Q: What is the target, and where does the binder sit on it?

A: It is the FAD assembly factor SdhE from Alphaproteobacteria, possibly just one domain of it. The binder, a 115-residue nanobody, sits on a surface of helices and loops. All structures and binding effects described here are computational predictions, not measurements.

Q: The target sequence is: MNDDLDIRRKRLRYRCWHRGTRELDLLLGRFVDAALATMDARDLDRLEALIEVPEPILYSWVTGHGTPPPAYDHDLFRRLRAFHRPSERF

The starting nanobody is: QVQLQESGGGLVQPGGSLRLSCAASGSISSFNAMGWYRQPPGKQREWVATIFSDGGLYYADSVKGRFAISRDNAKNTVYLQMNDLKPEDTAVYYCNAVRGASKSWGQGTQVTVSS

Predicted complex (target, then binder):
């Protein structure tokens, strides 16, 4: 019943919750808790690449403080960014 | 699989400068990003600087304005110019390269900043 995608999802959930900064752990961890089960293999590839980005850089992209290069500015990233709400919005 | 080798480390006085080099065994144009990390004595490895394939440059706050990352695609080499060095910059410096989810690491070069 389980396939390679389910194994990948479990590993990625662990990695997203253990990035090394509290802020990014909560951002990525909460996002994957909400969305990981619906990610296909392409989404998982993109998530794996995103979590290899240095944490301060990824945080700056998600919070609107930096601009991701085209290779990272894909639909999965935009979903991650949309999941995050700016602090000024309540 | 590309191999990375750092060079240019050494002993330097506070306020001094060093330039680190990271030579790749193959073309660096295919990587999404290349960068520098450092491991201070008794501490975990920490991010220093990254250059993305589109030319985007990022620096850790602790080095911003003092360090400059650059690359030379013709030489398959990434550089870290380190100016105004401080004792807290003492570390083993590692180069890395990222293609998708895959990372490659160099062996490291020691930088020691001591009066």
């Amino acid at each position: 019943m389980n396939d390679d995608l389910d194994i990948r999802r479990k590993r990625l959930r662990y990695r997203c919750w253990h990035r090394g900064t509290r802020e990014l752990d909560l951002l990525l961890g909460r996002f994957v808790d909400a969305a990981l089960a619906t990610m296909d293999a392409r989404d998982l590839d993109r998530l794996e690449a995103l979590i290899e980005v240095p944490e301060p850089i990824l945080y700056s992209w998600v919070t609107g403080h930096g601009t991701p290069p085209p290779a990272y500015d894909h639909d999965l990233f935009r979903r991650l960014r949309a999941f995050h709400r700016p602090s000024e919005r309540f | 699989q590309v191999q990375l080798q750092e060079s240019g480390g050494g002993l330097v006085q506070p306020g001094g400068s060093l330039r680190l080099s990271c030579a790749a065994s193959g073309s660096i144009s295919s990587f999404n990003a290349m960068g520098w990390y450092r491991q201070p004595p008794g501490k975990q490895r920490e991010w220093v600087a990254t250059i993305f394939s589109d030319g985007g440059l990022y620096y850790a706050d602790s080095v911003k304005g003092r360090f400059a990352i650059s690359r030379d695609n013709a030489k398959n080499t990434v550089y870290l110019q380190m100016n105004d060095l401080k004792p807290e910059d003492t570390a083993v410096y590692y180069c890395n390269a990222v293609r998708g989810a895959s990372k490659s690491w160099g062996q490291g070069t020691q930088v020691t900043v001591s009066s």

Numbering sequentially along each chain, with no antibody scheme, what touches what?

A: The binder's framework Trp47 lies against target Pro54, Pro56 and Ile57. In CDR2, Thr50, Phe52 and Tyr58 also meet that isoleucine. Phe52 extends to target Trp61, Pro69 and Tyr72, Tyr58 hydrogen-bonds to target Trp61 and the Thr67 backbone, and Asp54 rests on target Pro69. Asn32 in CDR1 touches target Tyr72. In CDR3, Ala101 meets target Glu48, and Lys103 forms a salt bridge with target Glu52.

Q: Each mutant is compared with the baseline, the best design so far. What do the binder replacements Asn32Gln, Asp54Ser and Val98Thr do together?

A: The mutant ranks about the same, so the baseline stays. Gln32 keeps the contact with target Tyr72, while the shorter Ser54 only grazes target Pro69 and Pro70. In CDR3, position 98 trades a faint touch on target Glu52 for one on Tyr72.

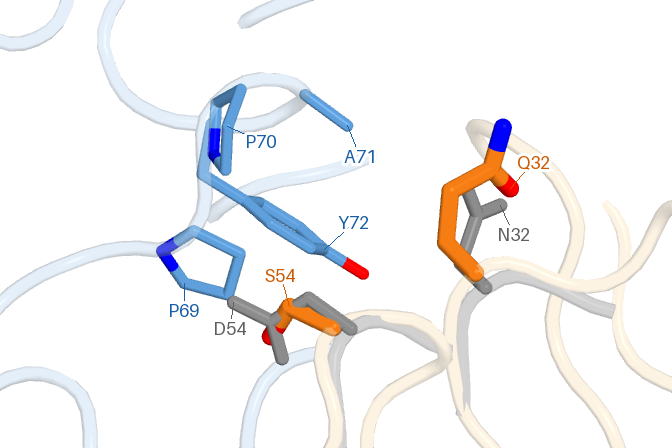
Asn32Gln and Asp54Ser near target Pro69, Pro70 and Tyr72, with old side chains gray, new ones orange and target residues blue. Dashes in these pictures mark polar contacts in a single prediction; only those that persist from model to model count as bonds in the text.

Q: What about Phe52Ala?

A: It ranks far worse, and no reliable placement is found for the nanobody. The phenylalanine spans target Ile57, Trp61, Pro69 and Tyr72, a largely nonpolar patch that a methyl group presumably cannot cover.

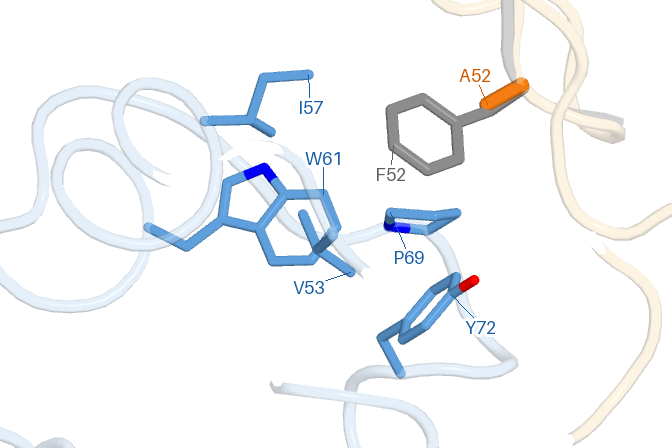
Phe52Ala laid onto the baseline pose, with target Ile57, Trp61, Pro69 and Tyr72.

Q: And Phe52Leu with Asp54Trp and Gly100Thr?

A: Predicted binding is far weaker, with no dependable pose. Leucine is hydrophobic but lacks the flat ring that lay against target Trp61 and Tyr72. The mutant also adds bulk where Asp54 met target Pro69 and where CDR3's Gly100 skimmed target Ala49 and Glu52, so the cause is not isolated.

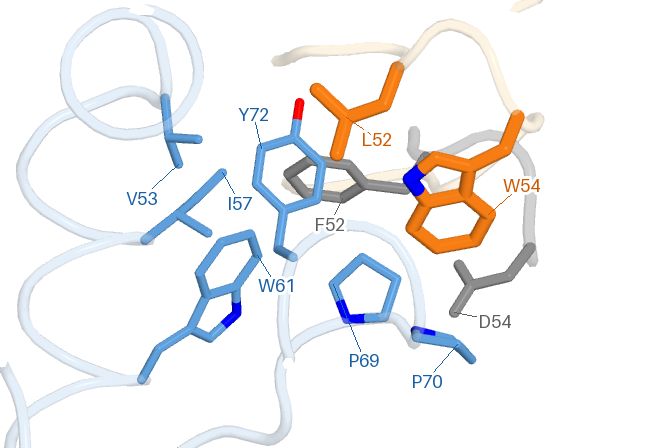
Phe52Leu and Asp54Trp among target Ile57, Trp61, Pro69, Pro70 and Tyr72.

Q: How do Phe52Tyr, Tyr58Ile and Val98Arg fare?

A: They rank far worse, leaving the pose uncertain. Tyr52 keeps a ring but brings a hydroxyl to a nonpolar patch. Ile58 cannot make the tyrosine's hydrogen bonds to target Trp61 and Thr67, and Arg98 is much longer than the valine that brushed target Glu52. Any of these could contribute.

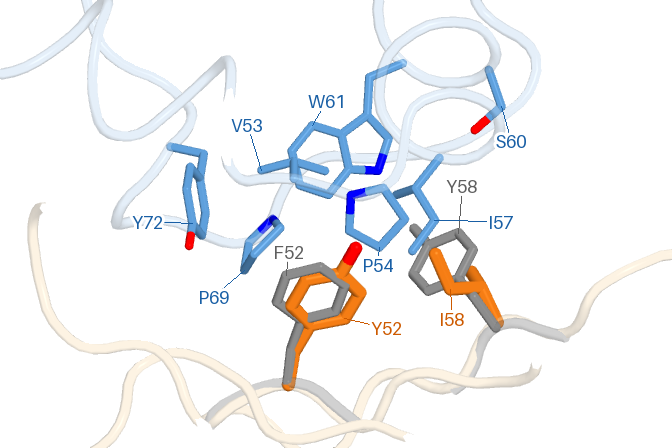
Phe52Tyr and Tyr58Ile laid onto the baseline pose, near target Ile57, Ser60, Trp61 and Tyr72.

Q: What happens with Asn32Asp, Gly56Ser and Ala101Ser?

A: Predicted binding is stronger, and this mutant becomes the baseline. The contacts do not show why. Asp32 still meets target Tyr72, Ser101 still meets target Glu48, and CDR2's position 56 has no lasting target contact before or after. Binder Tyr58 even loses its hydrogen bond to the target Thr67 backbone. The credit belongs to the set as a whole.

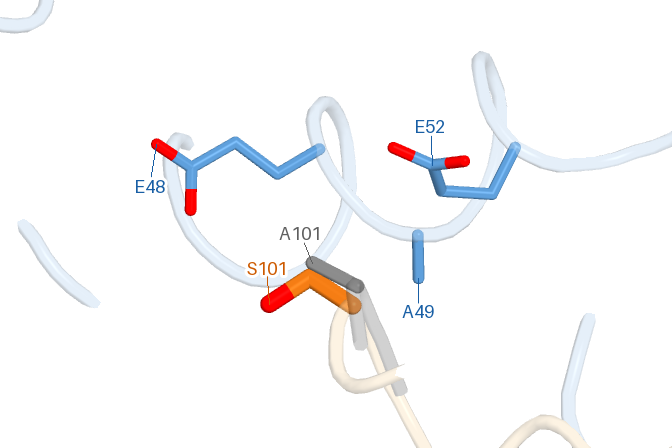
Ala101Ser beside target Glu48, Ala49 and Glu52.

Q: From there, what about Tyr58Gln, Gly100Asn and Lys103Leu?

A: This mutant ranks far worse and cannot be placed with confidence. Gln58 can hydrogen-bond, but has no ring to lay against target Ile57. Leu103 cannot form the salt bridge with target Glu52, and Asn100 adds a side chain close to target Ala49. The individual effects cannot be separated.

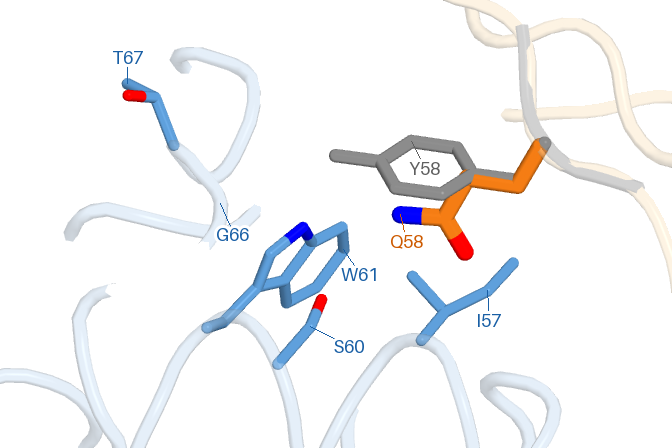
Tyr58Gln laid onto the baseline pose, with target Ile57, Ser60, Trp61 and Thr67.

Q: And Phe52His, Asp54His and Ser101Thr?

A: Predicted binding is much weaker, again without a trustworthy pose. Histidine's ring is smaller and more polar than phenylalanine's, probably a poor match for target Ile57 and Trp61. The replacements beside target Pro69 and Glu48 may also play a part.

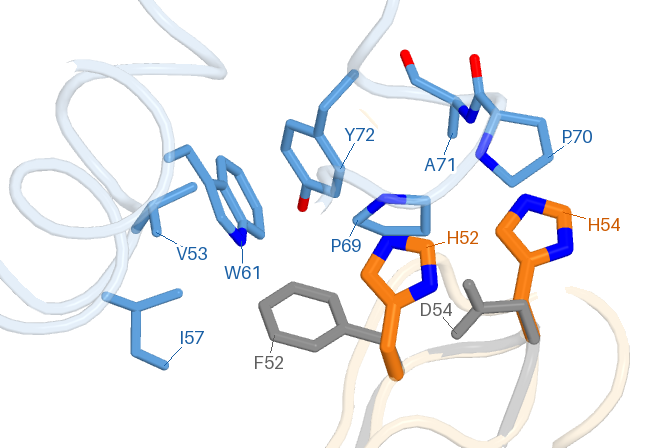
Phe52His and Asp54His laid onto the baseline pose, near target Ile57, Trp61, Pro69 and Tyr72.

Q: What does Ala33Phe do in CDR1?

A: It ranks better and is carried forward into the baseline. The alanine hardly reached target Tyr72, whereas the phenylalanine lies against target Glu52, Val53, Pro54 and Tyr72. This is the only replacement, so the gain is its own, probably because the ring fills space left open. Binder Tyr58 also regains its bond to the target Thr67 backbone, while binder Lys103 comes near the like charge of target Arg15.

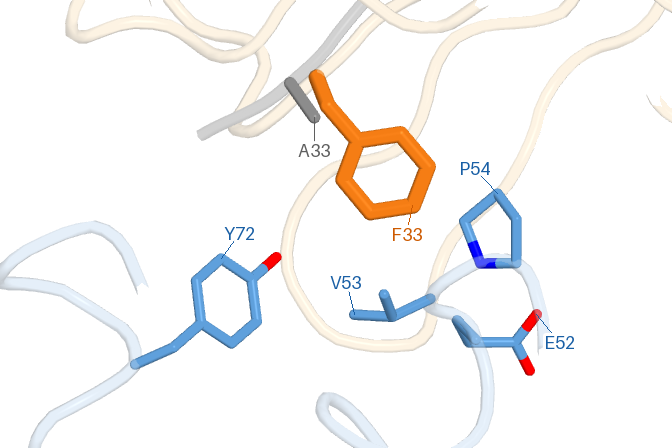
Ala33Phe with target Glu52, Val53, Pro54 and Tyr72.

Q: How about Phe33Asn, Val98His and Ser101Arg?

A: Predicted binding is weaker. Asn33 hydrogen-bonds to target Tyr72 but gives up the ring's broad contact, and binder Tyr58 loses its backbone bond. His98 rests on target Glu52, as the valine does in the baseline. Arg101 gains salt bridges with target Asp45 and Glu48, yet approaches the positive target Arg8. The new polar contacts apparently do not make up for the losses.

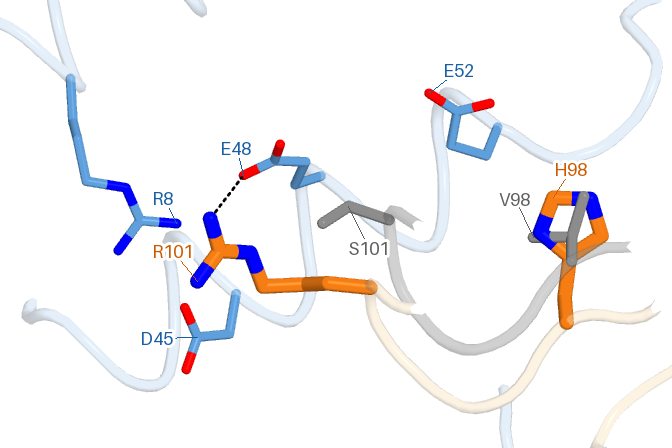
Ser101Arg and Val98His near target Arg8, Asp45, Glu48 and Glu52.

Q: What about Ser53Arg in CDR2?

A: The ranking is essentially unchanged, and the baseline stays. Neither side chain keeps up a contact with the target, which may be why so different a residue is tolerated.

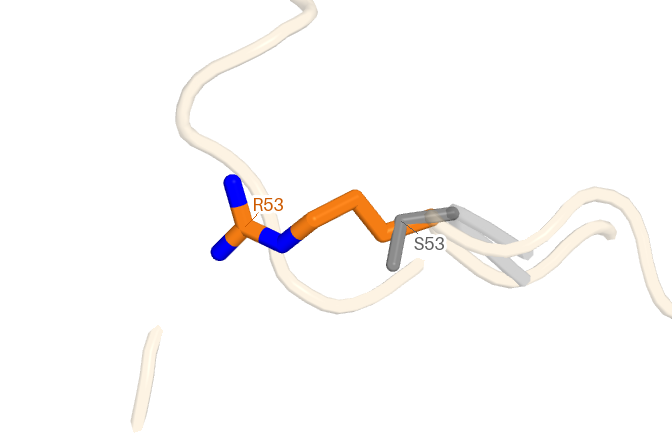
Ser53Arg, with no target residue close enough to be drawn.

Q: And Asp54Ile?

A: Predicted binding holds level. Isoleucine rests on target Pro69 just as aspartate does, so making this contact hydrophobic brings no evident benefit.

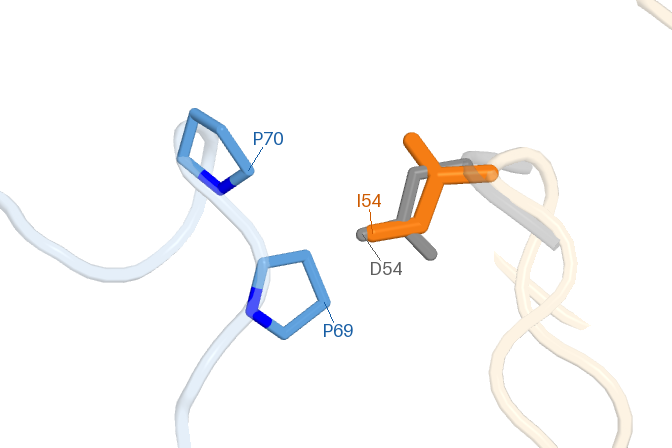
Asp54Ile beside target Pro69 and Pro70.

Q: What comes of Asp32Met, Phe33Met and Lys103Asn?

A: The mutant ranks worse. Met32 touches target Ala49 as well as Tyr72, and binder Asp54 picks up target Pro70. However, Met33 keeps target Glu52, Val53 and Pro54 while losing Tyr72, and Asn103 has a hydrogen bond to target Glu52 in place of the salt bridge. Losing the ring, the charge pair or both could explain the drop.

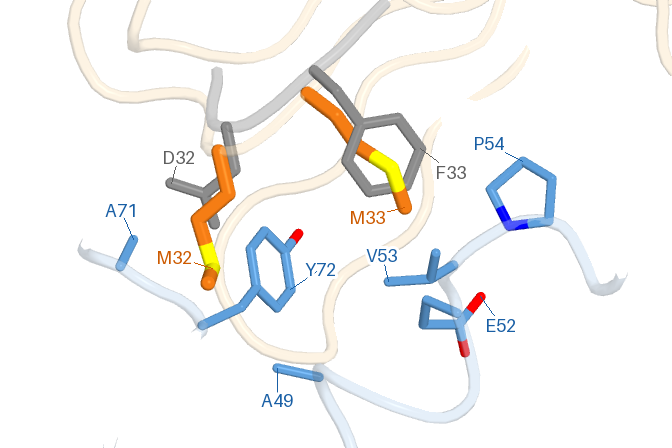
Phe33Met and Asp32Met among target Ala49, Glu52, Val53, Pro54 and Tyr72.

Q: What does Thr50Met do?

A: It weakens predicted binding. Methionine keeps the threonine's contact with target Ile57 and adds target Pro54, so contacts alone do not explain the result. The longer chain may crowd a region already occupied by binder Phe33 and Trp47.

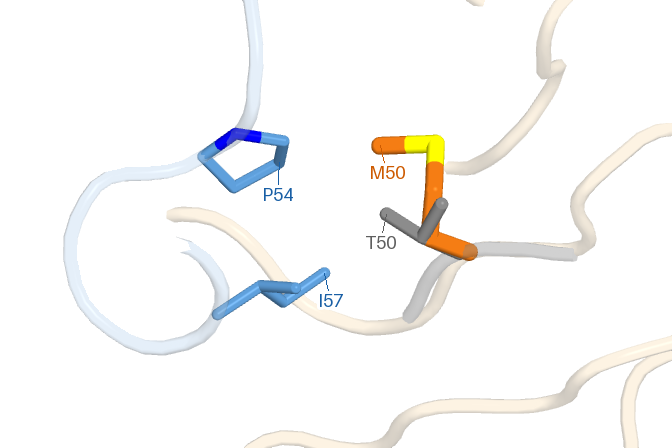
Thr50Met against target Pro54 and Ile57.

Q: How do Phe52Leu, Gly100Leu and Ser101Asp fare?

A: They rank far worse, and the nanobody shifts on the target. Leu52 retains only Trp61 from the phenylalanine's patch. Leu100 meets target Ala71 and Tyr72, while Asp101 leaves target Glu48, perhaps repelled by its charge. Binder Tyr58 switches its hydrogen bond from target Trp61 to Ser60, and binder Asp32 takes over from Asp54 at target Pro69. This fits an anchoring role for Phe52, though the other replacements may help drive the shift.

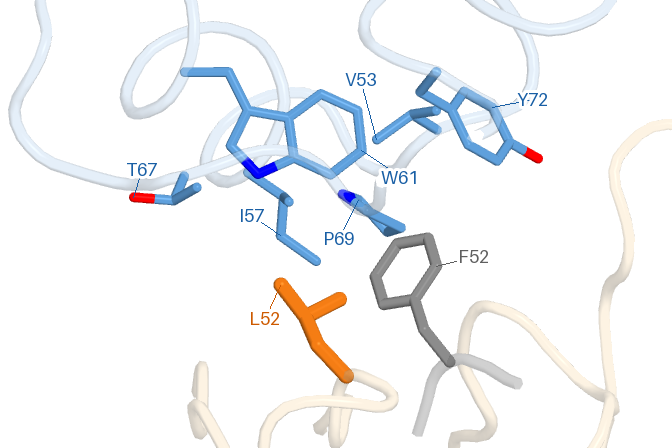
Phe52Leu with target Ile57, Trp61, Pro69 and Tyr72.

Q: What about Asp54Asn?

A: It ranks on a par with the baseline. The amide keeps the contact with target Pro69, suggesting that the negative charge is dispensable.

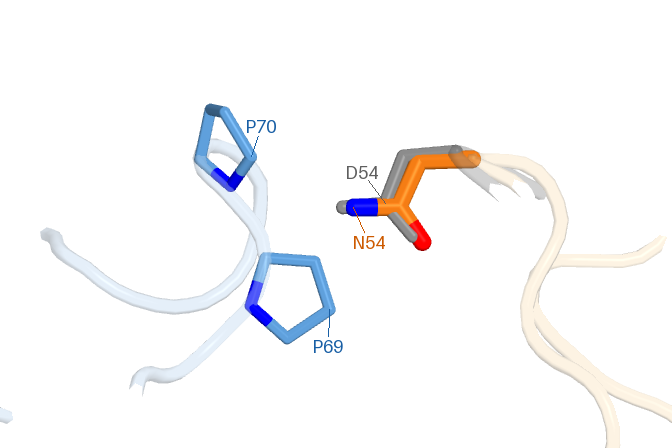
Asp54Asn beside target Pro69 and Pro70.

Q: And Asp54Tyr with Gly100Ser and Ser101Lys?

A: Predicted binding is weaker. Tyr54 extends from target Pro69 to Pro70, and Ser100 skims target Ala49 and Glu52 as glycine did. Lys101, like the earlier arginine, pairs with target Asp45 and Glu48 but nears Arg8. Binder Asp32 gains a hydrogen bond to target Tyr72, yet binder Phe52 loses touch with that tyrosine, and Phe33 with target Glu52. Disturbed ring packing and charge repulsion may outweigh the additions.

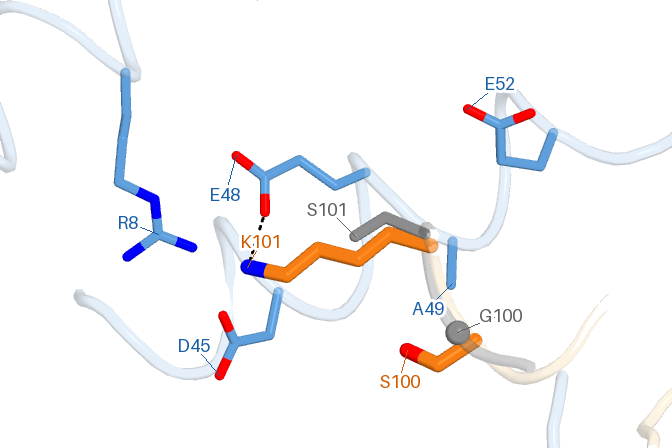
Ser101Lys and Gly100Ser near target Arg8, Asp45, Glu48, Ala49 and Glu52.

Q: What does Asp54Glu do?

A: There is no real change in predicted binding, so it is not kept. The longer acid still rests on target Pro69, a contact that seems to demand little of the side chain.

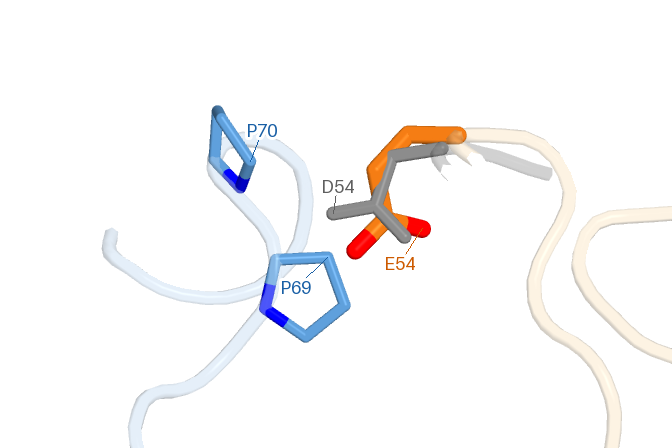
Asp54Glu beside target Pro69 and Pro70.

Q: Which design is best overall?

A: The one carrying Asn32Asp, Ala33Phe, Gly56Ser and Ala101Ser. It ranks far better than the start, and its interface is predicted with confidence. Its sequence is: QVQLQESGGGLVQPGGSLRLSCAASGSISSFDFMGWYRQPPGKQREWVATIFSDGSLYYADSVKGRFAISRDNAKNTVYLQMNDLKPEDTAVYYCNAVRGSSKSWGQGTQVTVSS

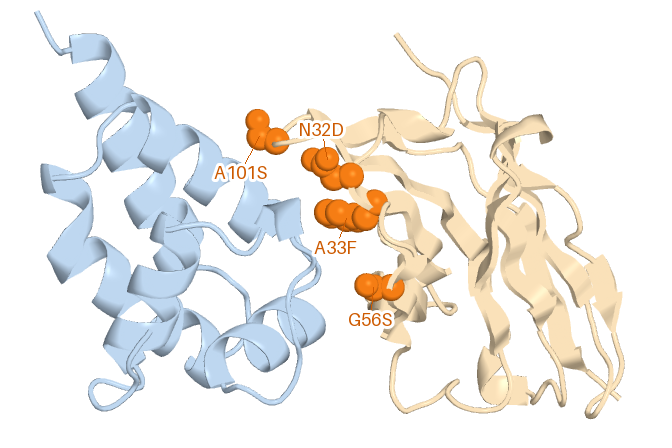
The whole final complex, with the target pale blue, the binder pale orange and side chains that differ from the start as orange spheres.

Q: What does this target want from a binder?

A: The predictions favor aromatic rings over its nonpolar surface. Binder Phe52 covers target Ile57, Trp61, Pro69 and Tyr72, and every mutant replacing it ranks far worse, though only alanine is tested alone. Binder Phe33 adds coverage of target Glu52, Val53, Pro54 and Tyr72. Binder Trp47, never varied, lies over target Pro54, Pro56 and Ile57, and at position 50 the compact threonine is preferred to methionine.

They also favor keeping binder Tyr58 for its hydrogen bonds to target Trp61 and Thr67, and Lys103 for its salt bridge with target Glu52, although both are only replaced in combinations. Binder position 53 tolerates arginine, and position 54 accepts isoleucine, asparagine or glutamate without gain.

At binder position 101, they lean toward a small, neutral residue, since every mutant with a charge there ranks worse, albeit alongside other replacements. Above all, they argue against giving up or disturbing the phenylalanine rings for extra contacts elsewhere.